Side-chain replacements in a nanobody designed against RelE

The target is the mRNA-degrading endonuclease RelE of the RelBE toxin-antitoxin system, from Actinomycetota.

Target sequence: MSHSGSYTISYTAAARRQMNRLPLDAAVAMHEHLTGPVADNPRRLGKRLDPPLERLRSTRRGEYRALYEIDDKEILVSVVTVAHRRDAYRSH

Starting nanobody, numbered sequentially: QLQLVESGGGLVQAGGSLRLSCTASGSFPFMGWFRQGPGKEREFVAVIRRSDGSTYYVDSVKGRFTISRDNAKNTLYLQMNSLKSEDTAVYYCAAFERLFSPFAYWGKGTRVTVSS

Computed backbone of the complex, before any changes:
Amino acid sequence: MSHSGSYTISYTAAARRQMNRLPLDAAVAMHEHLTGPVADNPRRLGKRLDPPLERLRSTRRGEYRALYEIDDKEILVSVVTVAHRRDAYRSH
Amino acid sequence: QLQLVESGGGLVQAGGSLRLSCTASGSFPFMGWFRQGPGKEREFVAVIRRSDGSTYYVDSVKGRFTISRDNAKNTLYLQMNSLKSEDTAVYYCAAFERLFSPFAYWGKGTRVTVSS
Repeated sequence: MSHSGSYTISYTAAARRQMNRLPLDAAVAMHEHLTGPVADNPRRLGKRLDPPLERLRSTRRGEYRALYEIDDKEILVSVVTVAHRRDAYRSH
Repeated sequence: QLQLVESGGGLVQAGGSLRLSCTASGSFPFMGWFRQGPGKEREFVAVIRRSDGSTYYVDSVKGRFTISRDNAKNTLYLQMNSLKSEDTAVYYCAAFERLFSPFAYWGKGTRVTVSS
């Protein structure tokens, strides 16, 4: 059963580096999207990727996409990639 | 290690202008301004990225405030125009490695009072 309260958002080291490189307005918009709507319902707001990456979900804000995985035990969304929507899958 | 010293605060009439400065003893990928109004929590104002000079502002100051950096003087600026009483606060300079990280270095703050 998915958790219905707010999840905590965390960024992997790679995702933080990617956020640091985004246009600043895009980084802020993505962060607000992740910490708001996605944190509230990460299963609804993200589409599960096809195998072999089905542990990940994808969400979009503007021209950018974030990939994340959900940890229900820790009530945590771990963001693993933030990249332009055409490039988001390359590091996997 | 990193030291941030703000200056330029003071009393100013509504509609007026003020320029804040922050002298840094080192450099970080991001520098910015935060403020804390009476009885309020500290809030974000503006940030500049060192690598490309790009900036971002909270909506309430867009078009009125300009963040900038002088690399030769290792100094961060906040030009505040069209000041409103709501801008009354202690303004803090901040430096940080990563966007949206809880870790930042802070100056001691400079007080800005906007009278009606």

All structures and effects on binding described here come from computation, not from experiment.

1. Let's talk about Tyr56Met with Phe100Asn. Binder Tyr56 rests on target Leu24, Asp25 and Val28, while Phe100, in CDR3, sits against the target's helical residues Met19, Ala27, Val28 and His31. The pair badly hurts predicted binding, so the starting design remains the template. No reliable pose emerges, probably because so much aromatic surface is gone, though neither replacement can be blamed alone.

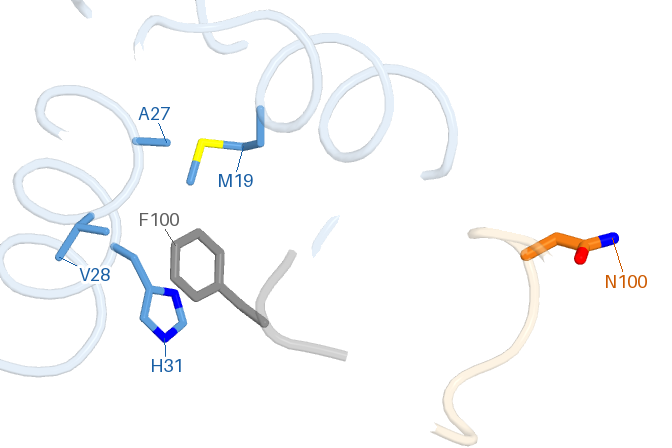
Phe100Asn laid onto the template's pose near Met19, Ala27, Val28 and His31, with the old side chain gray, the new one orange and target residues blue. Throughout, dashed lines are the polar contacts of just the one model drawn; the description keeps to bonds found in a majority of the models.

2. Ser54Lys changes a CDR2 residue that grazes target Leu24, and Phe100Leu removes the ring beside target Met19 and His31. With the template as the baseline, they lower predicted affinity sharply. The binder's placement becomes uncertain. Leucine may be too small to stand in for phenylalanine, but the lysine could also contribute.

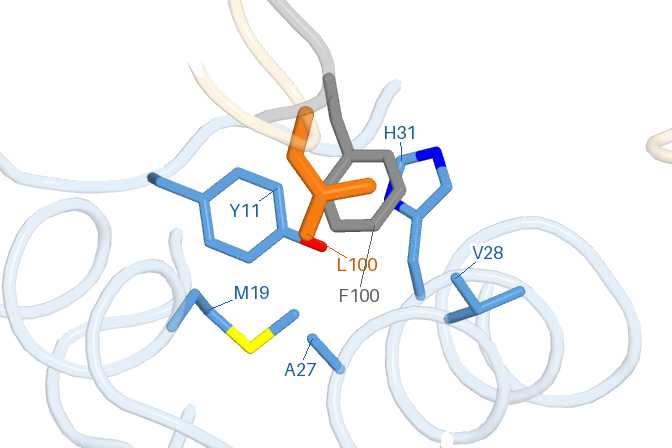
Phe100Leu with target Tyr11, Met19, Ala27, Val28 and His31.

3. Arg98Thr and Phe100Gln replace side chains lying against target Arg16 and the Met19 patch, respectively. Were the binder to take on both, the expected result would be a loss of binding. Thr98 only brushes target Arg16 and Asn20, while Gln100 meets target Tyr11, Met19 and His31. Binder Glu97 and Leu99 lose their backbone hydrogen bonds to Asn20, suggesting that CDR3 shifts.

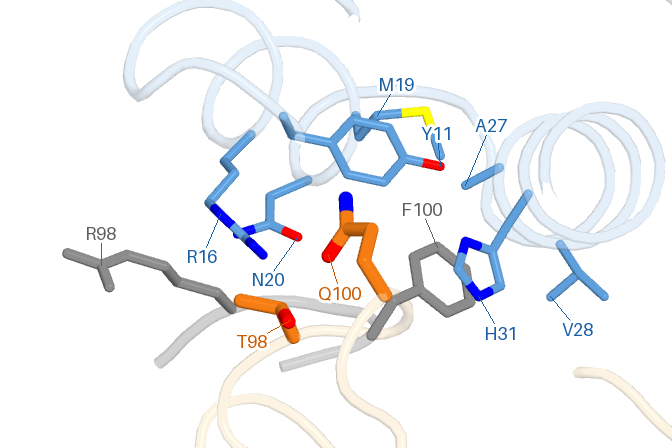
Phe100Gln and Arg98Thr with target residues including Tyr11, Arg16, Met19, Asn20 and His31.

4. Phe30Ser removes a CDR1 ring that leans on target Asn20. Predicted effect on affinity: strongly detrimental. The complex has no dependable arrangement, perhaps because serine is too small to support Asn20 as the ring does.

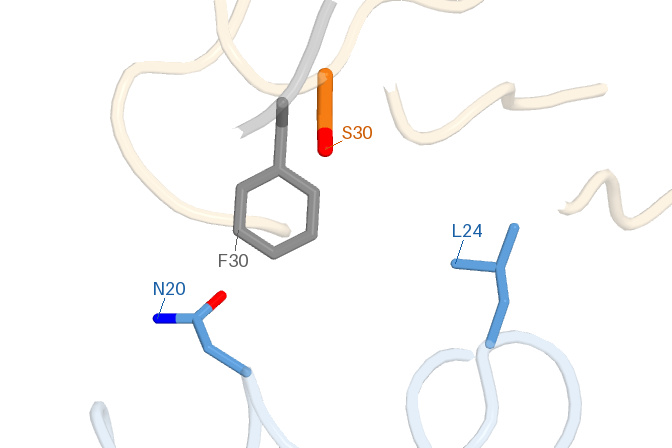
Phe30Ser with target Asn20 and Leu24.

5. Let's talk about Glu97Leu with Arg98Glu. The backbone of binder Glu97 hydrogen-bonds to target Asn20, and Arg98 lies against target Arg16. The pair helps predicted binding, and this variant becomes the template. Leu97 hardly reaches Asn20, but Glu98 contacts both target residues and forms a salt bridge with Arg16. Trading like charges for opposite ones is a plausible reason, although the leucine's share is unknown.

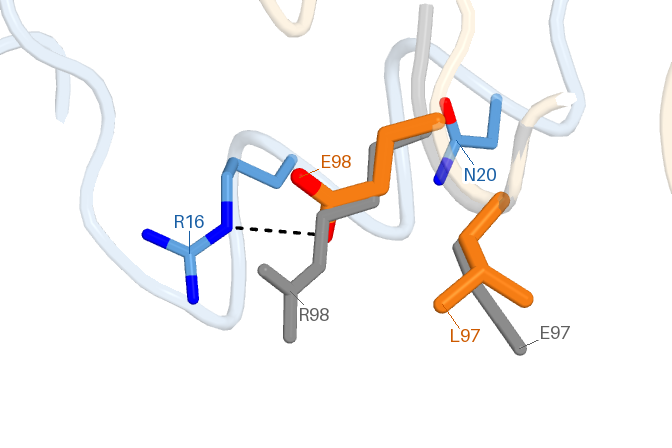
Arg98Glu and Glu97Leu with target Arg16 and Asn20.

6. Phe30Tyr adds a hydroxyl to the ring resting on target Asn20. Against the new template, it lowers computed affinity. Tyr30 hydrogen-bonds to Asn20 and binder Ser54 settles onto target Leu24, but binder Glu98 loses its packing against target Arg16. Accommodating the hydroxyl seems to cost more than the new bond returns.

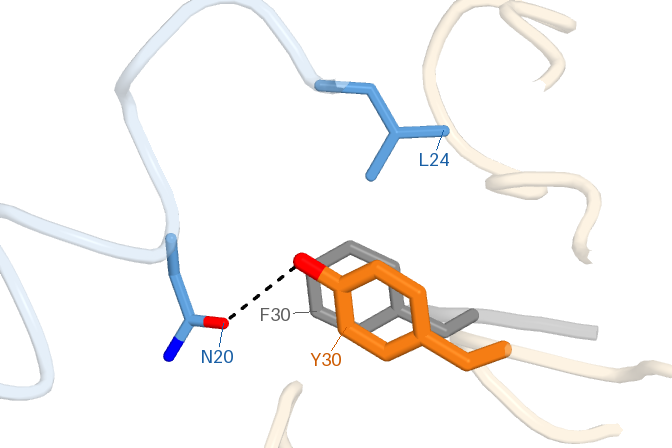
Phe30Tyr beside target Asn20 and Leu24.

7. Arg49Ala truncates a CDR2 side chain that hydrogen-bonds to the backbone of target Asn20 and Leu22 and lies along Leu24. Were the binder to adopt it, the modelled result would be a large loss of binding. No convincing pose remains. Arginine can donate hydrogen bonds to distant backbone carbonyls and alanine cannot, so an anchor is probably lost.

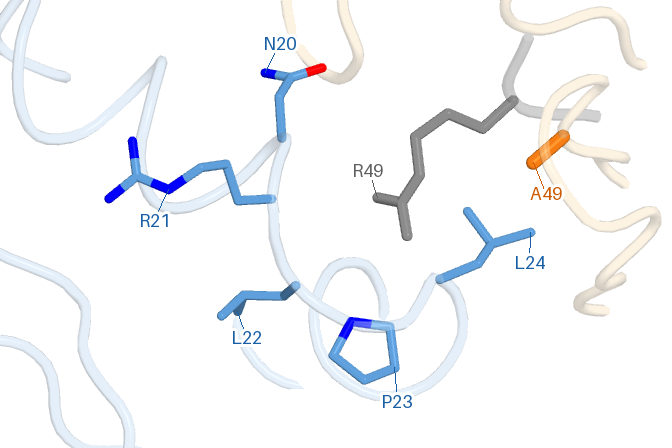
Arg49Ala with target Asn20, Arg21, Leu22, Pro23 and Leu24.

8. Glu98Leu removes the salt bridge to target Arg16, and Phe100Arg replaces the ring on target Met19, Ala27, Val28 and His31. Expected effect on affinity: severely detrimental. The binder cannot be placed with confidence. A charge likely suits that largely nonpolar patch poorly, though the two replacements are not separated here.

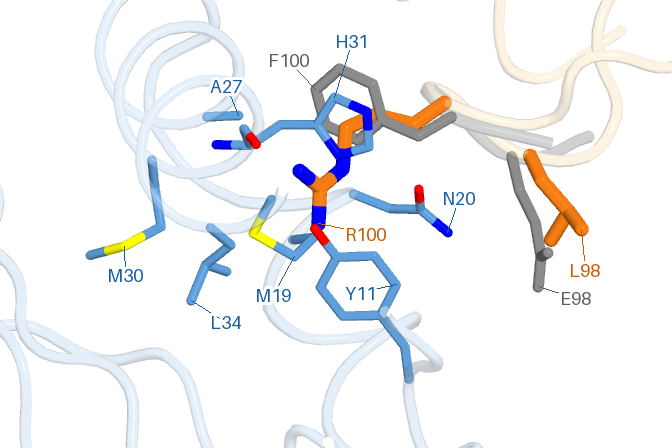
Phe100Arg and Glu98Leu laid onto the template's pose, near target residues including Met19, Asn20, Ala27 and His31.

9. Let's talk about Tyr56Arg, at the edge of CDR2, where tyrosine covers target Leu24, Asp25 and Val28. It greatly hurts predicted binding. Arg56 still touches Leu24 and Val28 and adds a salt bridge with Asp25, so the contacts alone don't explain the drop. Possibly a flat ring fits this helical surface better than a flexible, charged chain.

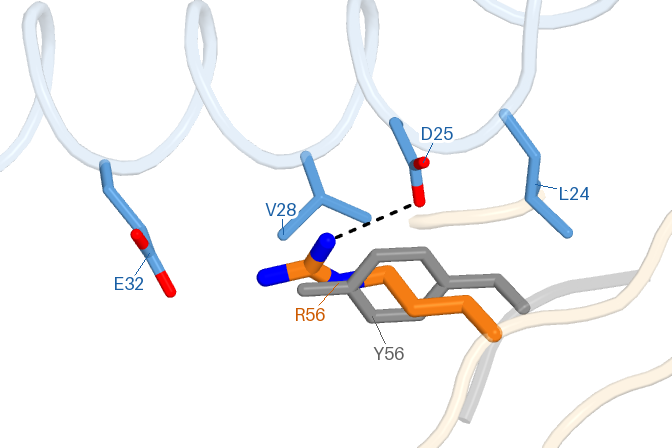
Tyr56Arg with target Leu24, Asp25, Val28 and Glu32.

10. Glu98Ser shortens the side chain that touches target Asn20 and pairs with target Arg16. Relative to the template, it raises predicted affinity and is carried forward. Ser98 gives up the salt bridge and hydrogen-bonds to Asn20. A small, neutral hydroxyl may be cheaper to desolvate and hold in place than glutamate.

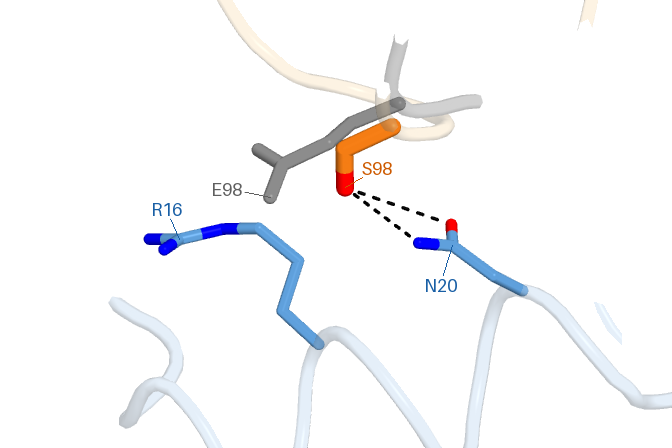
Glu98Ser with target Arg16 and Asn20.

11. Leu99Phe enlarges a CDR3 residue whose side chain meets target Leu24 and whose backbone hydrogen-bonds to target Asn20. Were the binder to carry it, a major loss of binding would be expected. Phe99 contacts target Val28 instead and keeps neither earlier interaction, which suggests the ring is too bulky for leucine's place.

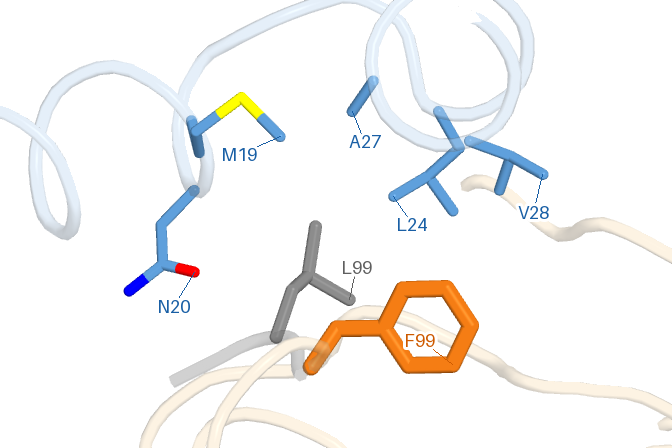
Leu99Phe with target Met19, Asn20, Leu24, Ala27 and Val28.

12. Ser54Asp changes the CDR2 serine that only skims target Leu24. Computed effect on affinity: beneficial, making this variant the template. Asp54 sits against Leu24 and hydrogen-bonds to its backbone. Leu24 lies at the start of a helix, where a free backbone NH often welcomes a carboxylate, and that likely explains the gain.

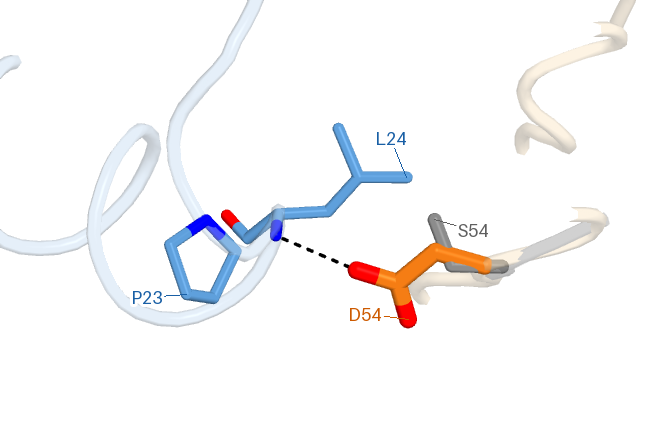
Ser54Asp with target Pro23 and Leu24.

13. Let's talk about Arg49Tyr, which swaps out the arginine holding the backbone of target Asn20 and Leu22. It hurts modelled binding severely. As with alanine, there is no trustworthy pose, so bulk apparently cannot substitute for arginine's reach and hydrogen-bonding geometry.

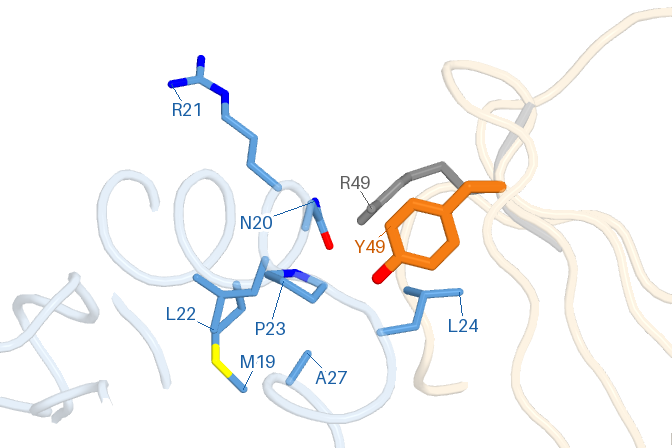
Arg49Tyr laid onto the template's pose, with target Met19 through Leu24 and Ala27.

14. Phe30Asn replaces the ring against target Asn20, while Ser98Gly removes a side chain that bonds to Asn20 and, in this template, touches target Arg16. From that baseline, they lower predicted affinity steeply. Asn30 finds no lasting contact, and Gly98 merely grazes Asn20. Lost support around Asn20 is the likely cause, and either replacement may contribute.

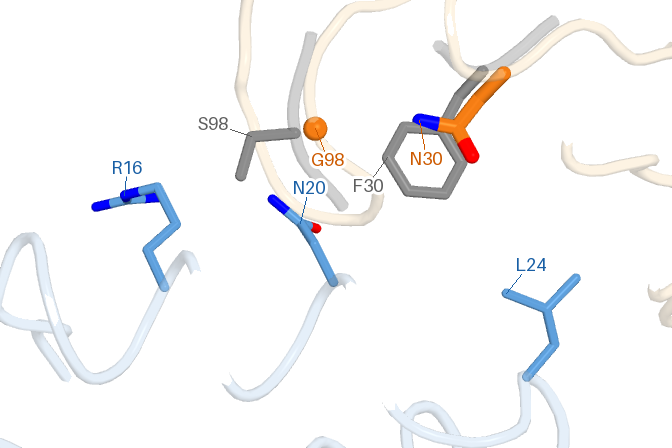
Ser98Gly and Phe30Asn with target Arg16, Asn20 and Leu24.

15. Arg49Gln alters the link to the target backbone at Asn20 and Leu22, and Ser98Glu restores glutamate where serine meets target Arg16 and Asn20. Were the binder to take on both, the prediction would be much weaker binding. The pose is unresolved. Since an earlier template accommodates Glu98, suspicion falls mainly on the shorter, uncharged Gln49, though this variant doesn't isolate it.

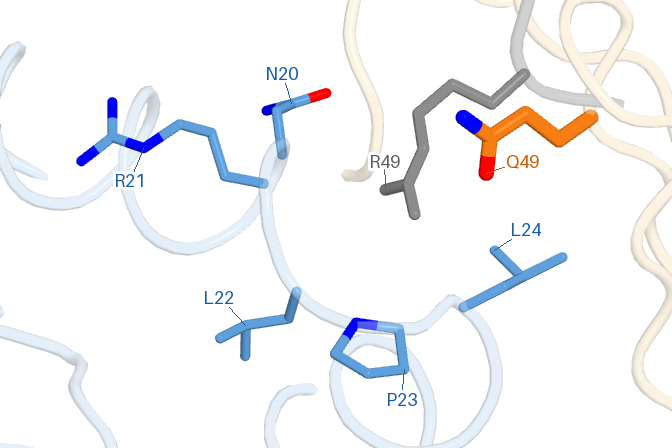
Arg49Gln with target Asn20 through Leu24.

16. Val47Phe enlarges a residue at the base of CDR2 that scarcely reaches target Leu24, and Ser98Asp replaces the serine beside target Arg16 and Asn20. Predicted effect on affinity: detrimental, so the template stands. Phe47 gains no real contact, and Asp98 keeps a hydrogen bond to Asn20 but no longer rests on Arg16. Either the extra bulk or the cost of desolvating aspartate could be responsible.

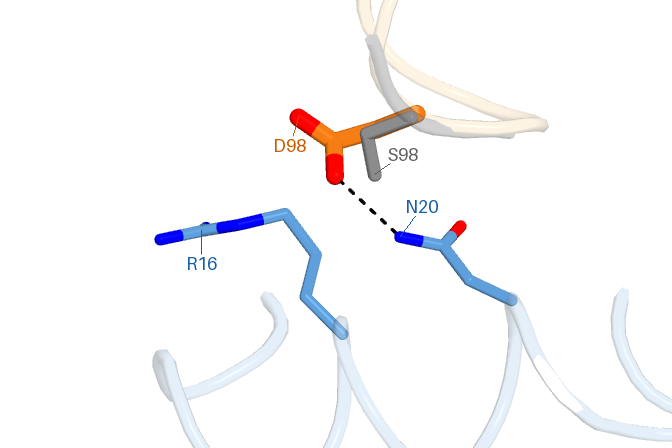
Ser98Asp with target Arg16 and Asn20.

The best design overall is variant 12, which differs from the start by Ser54Asp, Glu97Leu and Arg98Ser. Its predicted binding is far better than the starting nanobody's, and its interface is modelled with confidence.

Final sequence: QLQLVESGGGLVQAGGSLRLSCTASGSFPFMGWFRQGPGKEREFVAVIRRSDGDTYYVDSVKGRFTISRDNAKNTLYLQMNSLKSEDTAVYYCAAFLSLFSPFAYWGKGTRVTVSS

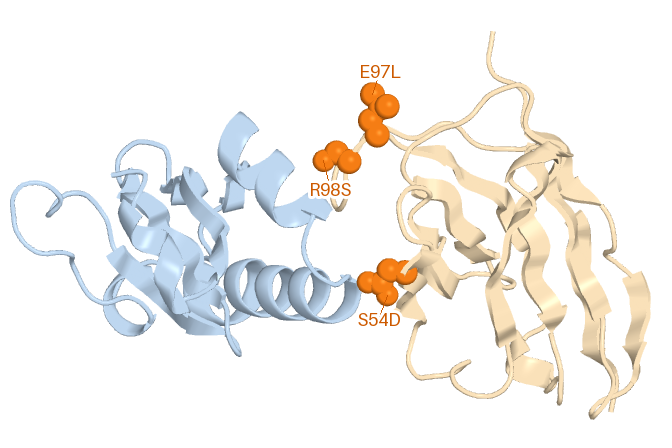
The whole final complex, with the target pale blue, the binder pale orange and side chains that differ from the start as orange spheres.

For this target, the predictions favor a binder that surrounds RelE's Asn20 and Leu24 and covers the neighboring helical surface with aromatic rings. That means Phe30 against target Asn20, Tyr56 over target Leu24, Asp25 and Val28, and Phe100 on target Met19, Ala27, Val28 and His31, although Phe100 is only ever replaced alongside another residue. Binder Leu99 adds a compact hydrophobic contact with Leu24 and a backbone hydrogen bond to Asn20.

The favored polar side chains are the binder's Arg49 and Asp54, both bonding to target backbone, and a small Ser98 bonding to Asn20. Binder Leu97 comes along without a demonstrated role of its own. The predictions argue against replacing Arg49, removing the interface rings, adding a hydroxyl to Phe30 or enlarging Leu99. They also caution against choosing a residue for its salt bridge alone: at binder positions 56 and 98, a neutral side chain is predicted to do better.